# Nanobody mutants against a bacterial DUF2442 domain-containing protein

Target, DUF2442 domain-containing protein: MVTGTKQRIEKMKVKRYKIQHSIDEYTFPKEAYIHDVTFDEKYMHVELTDERVISIPLMWIPTLYNAPGENRRKFEISQDRRMIIWDPEKSGINDEINVVDYLGPTRADAETGSVVYTPYAAGKQVAEAKTKKKKN

Starting nanobody: QVQLVESGGGLVQAGGSLRLSCGASGTSISDYAMGWYRQASGKQRELVASISHQGSPYYADSVKGRFTISRDNAKNTVYLQMNSLKPEDTAVYYCKASRWADGEFQRYWGQGTQVTVSS

Here is the predicted structure of the unmutated complex.
Amino acid sequence: MVTGTKQRIEKMKVKRYKIQHSIDEYTFPKEAYIHDVTFDEKYMHVELTDERVISIPLMWIPTLYNAPGENRRKFEISQDRRMIIWDPEKSGINDEINVVDYLGPTRADAETGSVVYTPYAAGKQVAEAKTKKKKN
Amino acid sequence: QVQLVESGGGLVQAGGSLRLSCGASGTSISDYAMGWYRQASGKQRELVASISHQGSPYYADSVKGRFTISRDNAKNTVYLQMNSLKPEDTAVYYCKASRWADGEFQRYWGQGTQVTVSS
Repeated sequence: MVTGTKQRIEKMKVKRYKIQHSIDEYTFPKEAYIHDVTFDEKYMHVELTDERVISIPLMWIPTLYNAPGENRRKFEISQDRRMIIWDPEKSGINDEINVVDYLGPTRADAETGSVVYTPYAAGKQVAEAKTKKKKN
Repeated sequence: QVQLVESGGGLVQAGGSLRLSCGASGTSISDYAMGWYRQASGKQRELVASISHQGSPYYADSVKGRFTISRDNAKNTVYLQMNSLKPEDTAVYYCKASRWADGEFQRYWGQGTQVTVSS
């Protein structure tokens, strides 16, 4: 290994730009609730009640990817409007999808209480993750 | 061309009721999610109630139990029954239709109908 380590004085200045808008002028989402769900050949499109739209690749969800399009459309939205549920007797699909799992950050097993800890330069960052739940 | 026309707004005393209608033309609403939004003067527009293309309704907490959304696909119309009205329900009410089709997300808004609730 070359032992010639450069000794250098850190002279970097962080360039700061003037804030254009106060945080109070921004709209942030509160909760994710499903307004409607539709499909095309490659994606499941979930419209949320706060007007966000999430397009999830069907190839990420093998139960849907391998199912006929007619069967994908045979879903129910849960009463709390957080989950998309397929009844295998009606659709041939035995799956359910929690929409929060696709909004990021990376999910982890929320039932075990796992938390992904991610350090940052000035302190700590706690990443919360959730697992997809399948119930029936 | 898709158009949404709201009707049924007006002046009503607190405790009263109104029924809003949103008639659609230029398309069938059967494939659309439908929603009612409201905007009070000087405030941001907010969701009041929504109903999926399959008929699953959702309500904002502020109106739950007092308002009922329904759709009649045969009449190409969505309704908002508003009961036990309060002065804070005063706003312009907008109908929205939305769907994913033809490789894009399509949204349409009506022009709005004024609801005024006097104490």

The site centred on target strands carrying His35, Asp36, Thr38, His45, Glu47, Glu51 and Val53, flanked by Thr49, Arg73, Phe75 and Arg81. All structures and binding outcomes here came from computation, not experiment. Numbering is sequential along each chain, rather than by an antibody scheme. Every mutation was made in the nanobody, on the running best, initially the starting design.

## 1. Positions 52 and 100

Ser52 to Asn with Trp100 to Ser ranked lower. In CDR2, Ser52 had rested against target Asp36; in CDR3, Trp100 had hydrogen-bonded to target Asp40 and His45, also packing against the latter. Serine probably could not span that distance, but no reliable pose emerged to separate the mutations' effects.

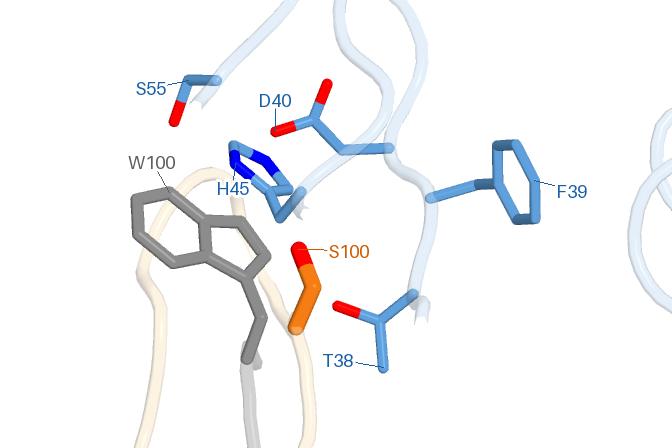
Trp100 to Ser near target Asp40 and His45, with the old side chain gray, the new one orange and target residues blue. Only one of the repeated predictions is pictured each time, with dashes for its possible hydrogen bonds; the text follows the consensus of the predictions, so the two can differ.

## 2. Positions 33 and 57

Combining Ala33 to His and Pro57 to Tyr was expected to reduce affinity sharply. Ala33 in CDR1 had nestled against target His35 and Asp36, while the backbone of Pro57 in CDR2 hydrogen-bonded to target Arg81. Either bulky ring might have crowded the interface, although the mutant's placement was uncertain.

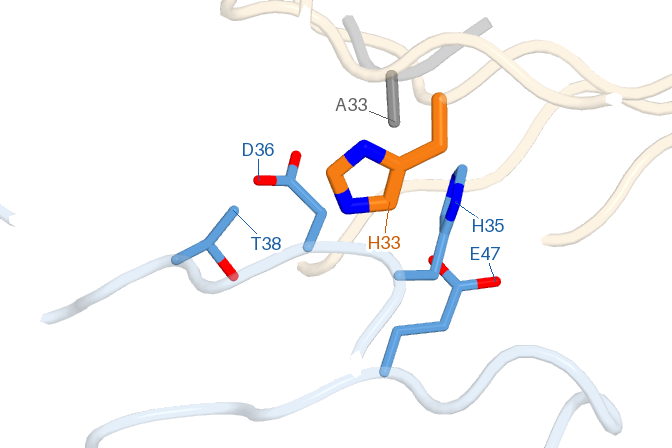
Ala33 to His near target His35 and Asp36.

## 3. Positions 50 and 105

Ser50 to Asp with Phe105 to Val ranked lower and gave no dependable pose. Ser50 in CDR2 had hydrogen-bonded to target His35, and Phe105 in CDR3 had covered target Glu47 and Val53. Burying a charge or shrinking that hydrophobic cover could each have been costly.

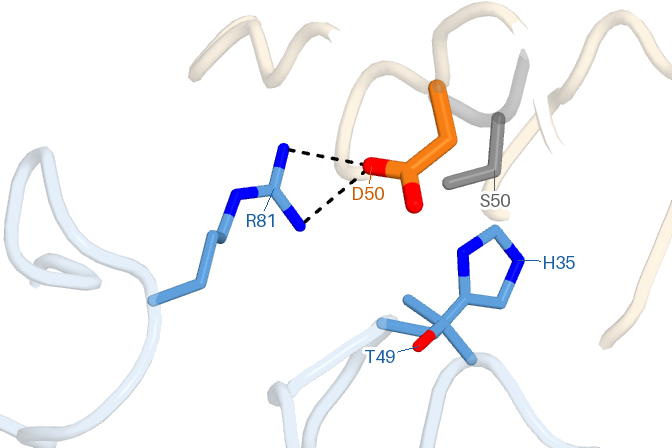
Ser50 to Asp near target His35 and Arg81.

## 4. Position 52

Ser52 to Leu alone ranked far lower, leaving the binding mode unresolved. Serine had lain against target Asp36, where a larger, nonpolar side chain plausibly fitted poorly beside the carboxylate.

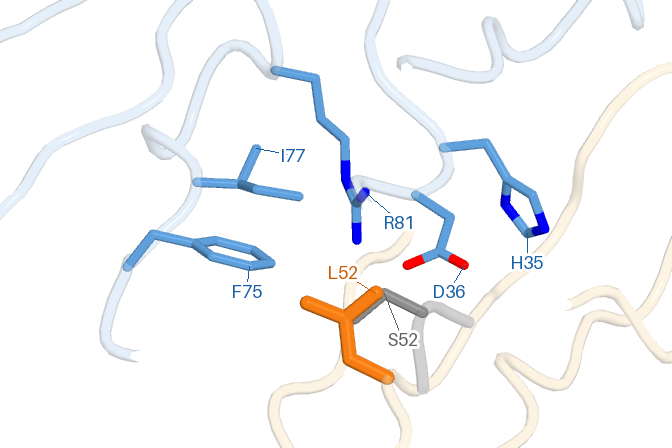
Ser52 to Leu near target His35 and Asp36.

## 5. Positions 33 and 52

A large drop in predicted affinity followed Ala33 to Val with Ser52 to Pro. Both original residues had adjoined target Asp36. Valine adds branching and proline constrains the backbone, so either might have spoiled the fit; the model was too uncertain to tell.

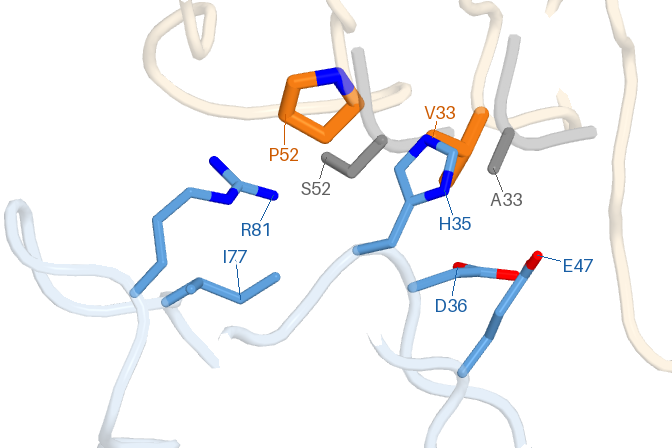
Ala33 to Val and Ser52 to Pro near target His35 and Asp36.

## 6. Position 32

Tyr32 to Arg was expected to enhance affinity and became the running best. The CDR1 tyrosine had only grazed target Asp36, whereas arginine formed a salt bridge with it, the likely source of the gain. Binder Trp100 and Phe105 also settled against target Thr38, and binder His53 against target Phe75, although Ser52 and His53 loosened their hold on Asp36.

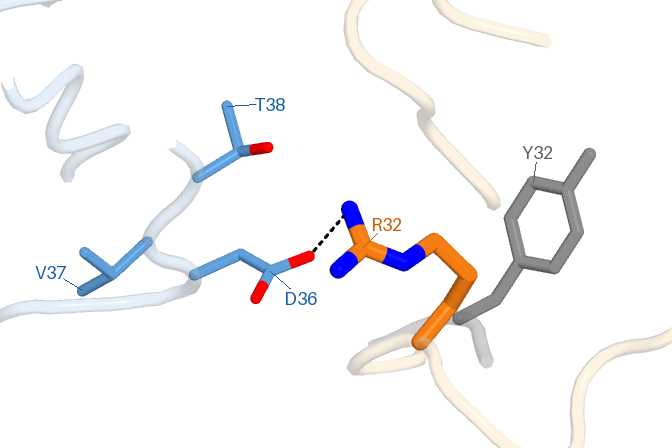
Tyr32 to Arg near target Asp36 and Thr38, with the old binder laid onto the new pose.

## 7. Positions 51 and 107

Ile51 to Leu with Arg107 to Leu ranked far higher, and both were carried forward. Position 51 in CDR2 remained marginal to the interface. In CDR3, Arg107 had formed a salt bridge with target Glu47 and hydrogen-bonded to the target Glu51 backbone; leucine made no lasting contact.

Meanwhile, binder His53 bonded and packed closely with target Asp36 again, and the new contacts with Thr38 and Phe75 disappeared. This resettling may have helped, but the mutated residues' own contacts did not explain the gain.

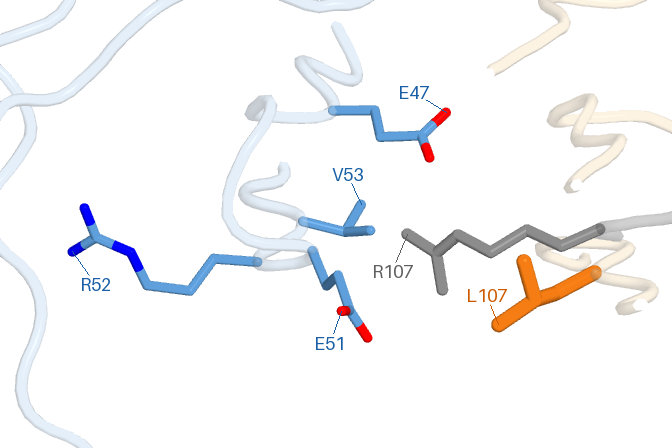
Arg107 to Leu near target Glu47 and Glu51.

## 8. Positions 50 and 57

Ser50 to Gln with Pro57 to Val was expected to reduce affinity greatly. Glutamine packed against target His35 and Thr49 but lacked serine's hydrogen bonds to target His35 and Arg81. Position 57 still only brushed Arg81. Despite some new CDR2 contacts, framework Tyr37 and Leu47 lost target Thr49, and framework Arg45 lost target Glu51, suggesting that the longer side chain displaced this face.

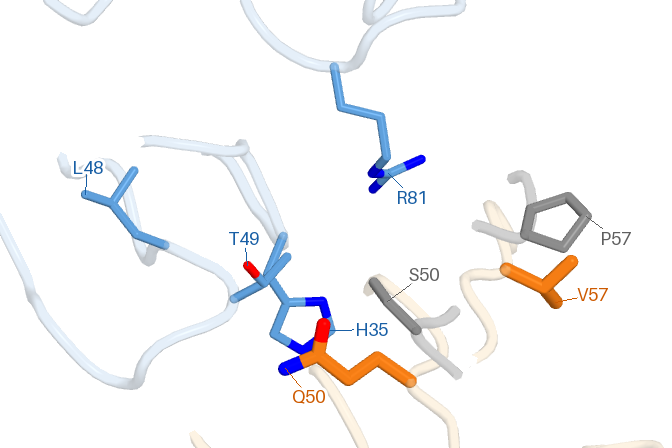
Ser50 to Gln and Pro57 to Val near target His35, Thr49 and Arg81.

## 9. Positions 56 and 105

The mutant carrying Ser56 to Trp and Phe105 to Trp ranked far lower and could not be placed reliably. The backbone of Ser56 in CDR2 had hydrogen-bonded to target Arg81, and Phe105 had lain over target Glu47 and Val53. Either indole may have been too large.

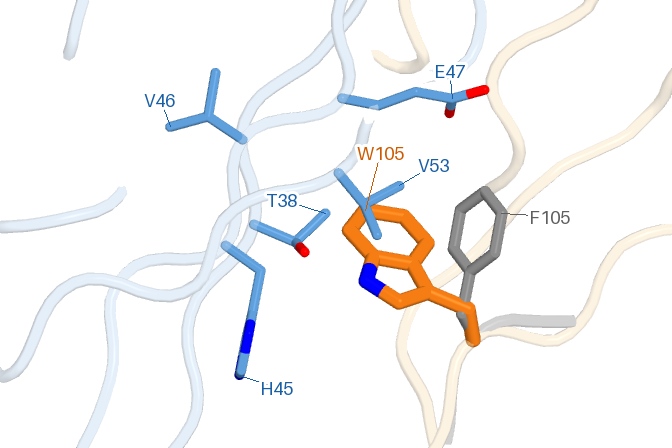
Phe105 to Trp near target Glu47 and Val53.

## 10. Positions 33 and 50

Predicted affinity fell steeply with Ala33 to Met and Ser50 to Ala, and no clear pose remained. Methionine added bulk where alanine had met target His35 and Asp36, while position 50 lost the hydroxyl that bonded to target His35 and Arg81. Either could have been responsible.

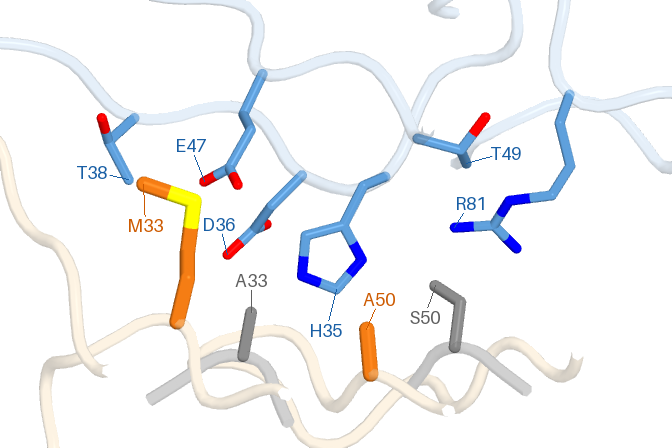
Ala33 to Met and Ser50 to Ala near target His35, Asp36 and Arg81.

## 11. Position 51

Leu51 to His left the ranking essentially unchanged, and leucine was retained. Both residues merely skimmed target His35, consistent with this side chain contributing little direct contact.

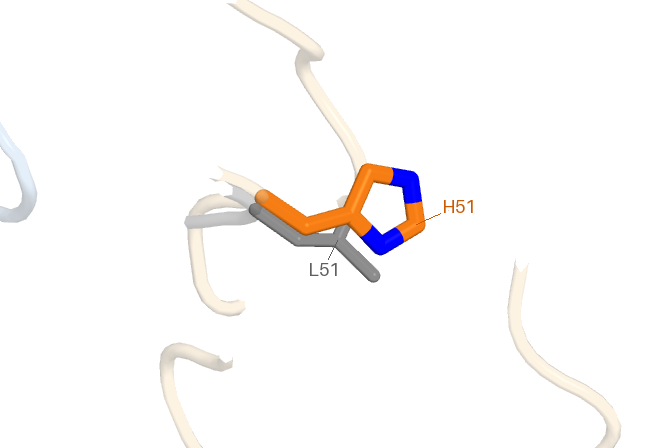
Leu51 to His, with no target residue close enough to be drawn.

## 12. Positions 50 and 58

Ser50 to Thr with Tyr58 to Glu ranked much lower, without a trustworthy pose. Threonine kept a hydroxyl but added a methyl beside target His35. Glutamate removed the CDR2 ring that had packed against target Tyr33 and Arg81. Crowding, lost packing or both may have contributed.

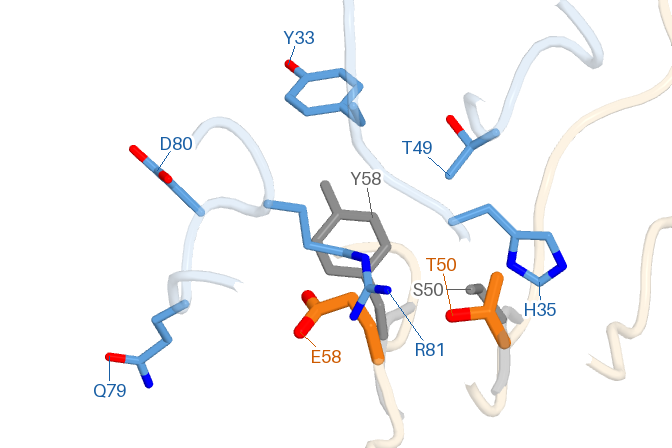
Ser50 to Thr and Tyr58 to Glu near target Tyr33, His35 and Arg81.

## 13. Position 33

Ala33 to Pro by itself was expected to reduce affinity severely. The mutant's pose was uncertain, but proline's ring and missing amide hydrogen may have distorted the close fit against target His35 and Asp36.

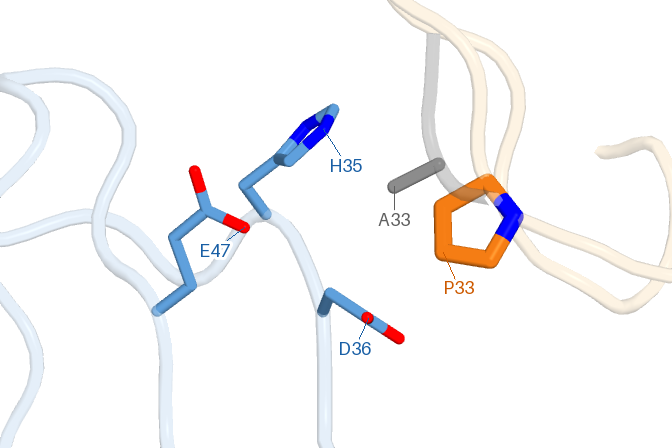
Ala33 to Pro near target His35 and Asp36.

## 14. Position 53

His53 to Ser, in CDR2, ranked lower. Serine preserved both backbone and side-chain hydrogen bonding to target Asp36 but lost the ring's packing against it. Hydrogen bonding alone therefore seemed insufficient to replace histidine.

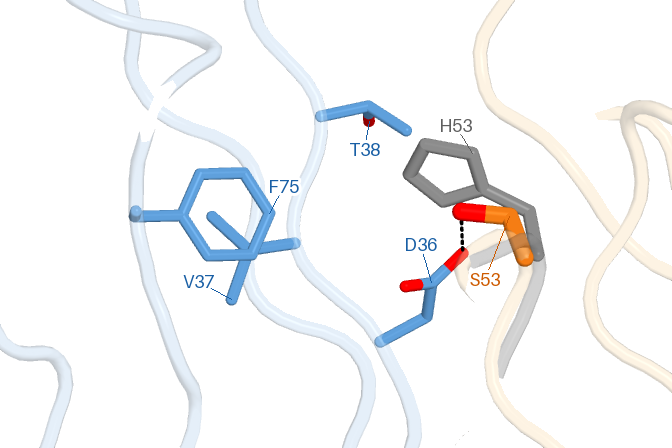
His53 to Ser near target Asp36 and Phe75.

## 15. Positions 51, 52 and 96

Together, Leu51 to Phe, Ser52 to Gly and Lys96 to Ala ranked far lower and yielded no convincing pose. The first two positions had made only glancing contacts, while Lys96 in CDR3 had formed a salt bridge with target Glu47. Losing that charge pair was a plausible cause, as was a reshaped CDR2.

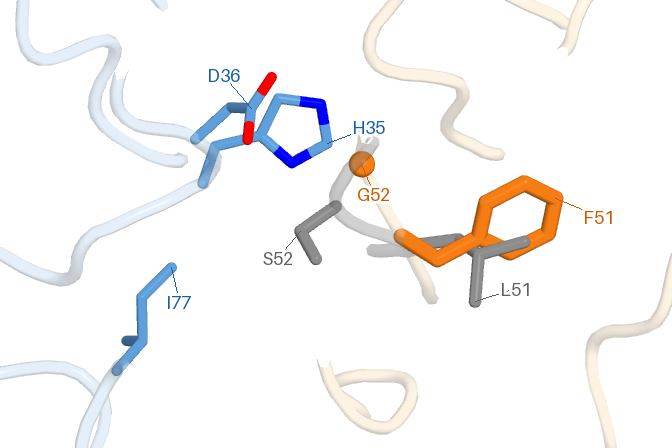
Ser52 to Gly and Leu51 to Phe near target His35 and Asp36, with the mutant laid onto the earlier design's pose.

## 16. Position 50

A steep loss of affinity was predicted for Ser50 to His, whose binding mode was unresolved. Together with the earlier mutants at this position, it suggested that bonding to target His35 and Arg81 depended on serine's particular combination of small size and a hydroxyl.

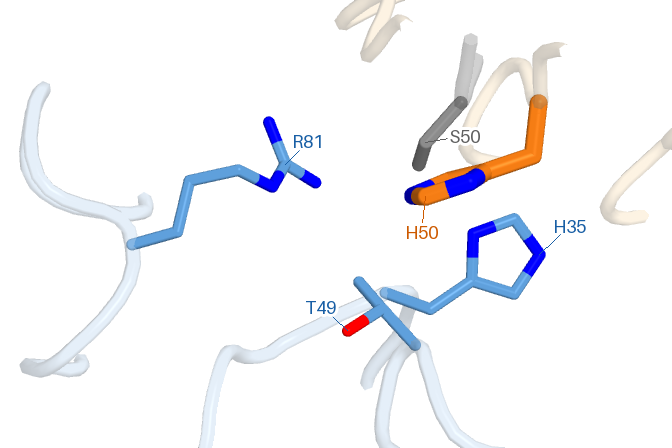
Ser50 to His near target His35 and Arg81.

## 17. Positions 57, 105 and 107

Pro57 to Lys, Phe105 to Ile and Leu107 to Arg were jointly expected to enhance affinity, and all entered the running best. Lys57 stayed at the fringe of target Arg81. Ile105 kept the packing on target Val53 but not on Glu47. The restored Arg107 formed salt bridges with target Glu47 and Glu51 and hydrogen-bonded to the Glu51 backbone.

Binder Ser52 and Ser56 regained contacts with target Asp36 and Arg81, respectively, while framework Gln44 lost its bond to target Thr27. Charge complementarity may have helped, but Arg107 was never changed alone, and mutant 7 had improved while losing it.

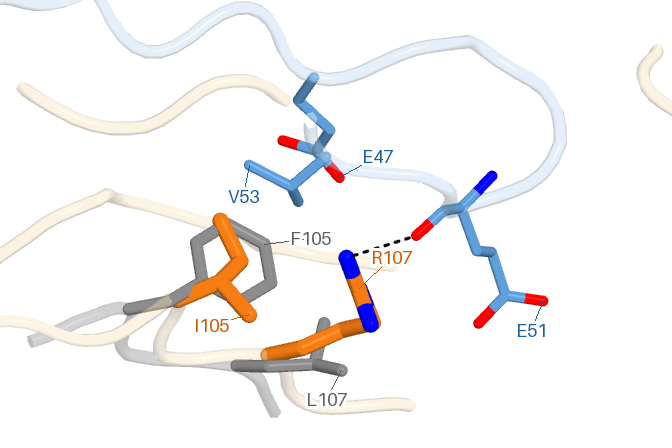
Phe105 to Ile and Leu107 to Arg near target Glu47, Glu51 and Val53.

## 18. Positions 54 and 98

Gln54 to Val with Ser98 to Thr ranked far lower and lacked a credible pose. Gln54 in CDR2 had hydrogen-bonded to the target Arg73 backbone and packed against target Phe75; Ser98 in CDR3 had bonded to target Glu47. Valine's side chain cannot hydrogen-bond, and threonine's methyl may have crowded the site.

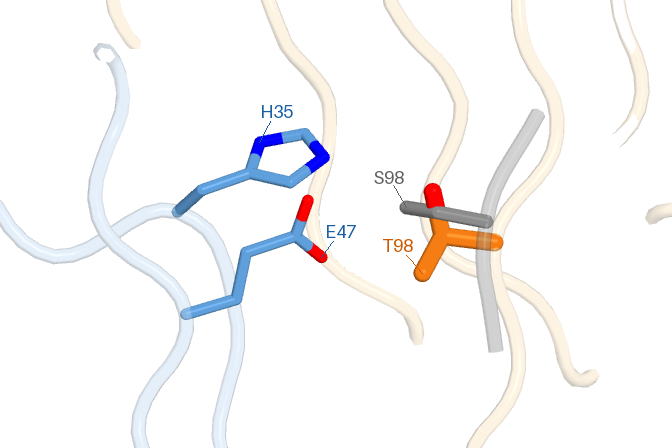
Ser98 to Thr near target His35 and Glu47.

## What the predictions favored

Mutant 17 was the best overall, ranking far above the start with a confidently modelled interface. It retained Tyr32 to Arg, Ile51 to Leu, Pro57 to Lys and Phe105 to Ile.

Final nanobody: QVQLVESGGGLVQAGGSLRLSCGASGTSISDRAMGWYRQASGKQRELVASLSHQGSKYYADSVKGRFTISRDNAKNTVYLQMNSLKPEDTAVYYCKASRWADGEIQRYWGQGTQVTVSS

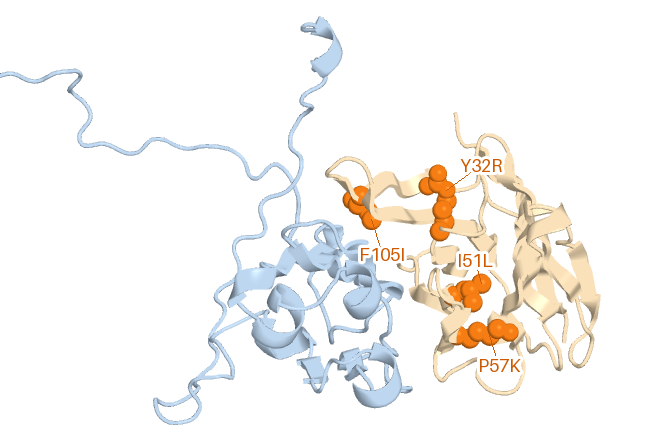
The final complex, with the target pale blue, the binder pale orange and side chains differing from the start as orange spheres.

Around target His35, Asp36 and Arg81, the predictions favored small binder residues (Ala33, Ser50 and Ser52) and a histidine at 53 that both bonded and packed. Each had support from a single mutation. Arg32 also helped on its own, although its salt bridge to Asp36 was not a steady feature of the final model.

With support only from combined mutations, the models favored binder Lys96, Ser98 and Arg107 facing the acidic target Glu47 and Glu51, and Trp100 and a medium-sized hydrophobe at 105 covering target His45 and Val53. Binder Gln54 bonded to the target Arg73 backbone, Ser56 and Tyr58 held target Arg81, and framework Tyr37 and Leu47 met target Thr49.

Binder positions 51 and 57 appeared more tolerant. The changes to avoid, by these predictions, were added bulk at 33, 50 or 52, proline at 33, and loss of the ring at 53.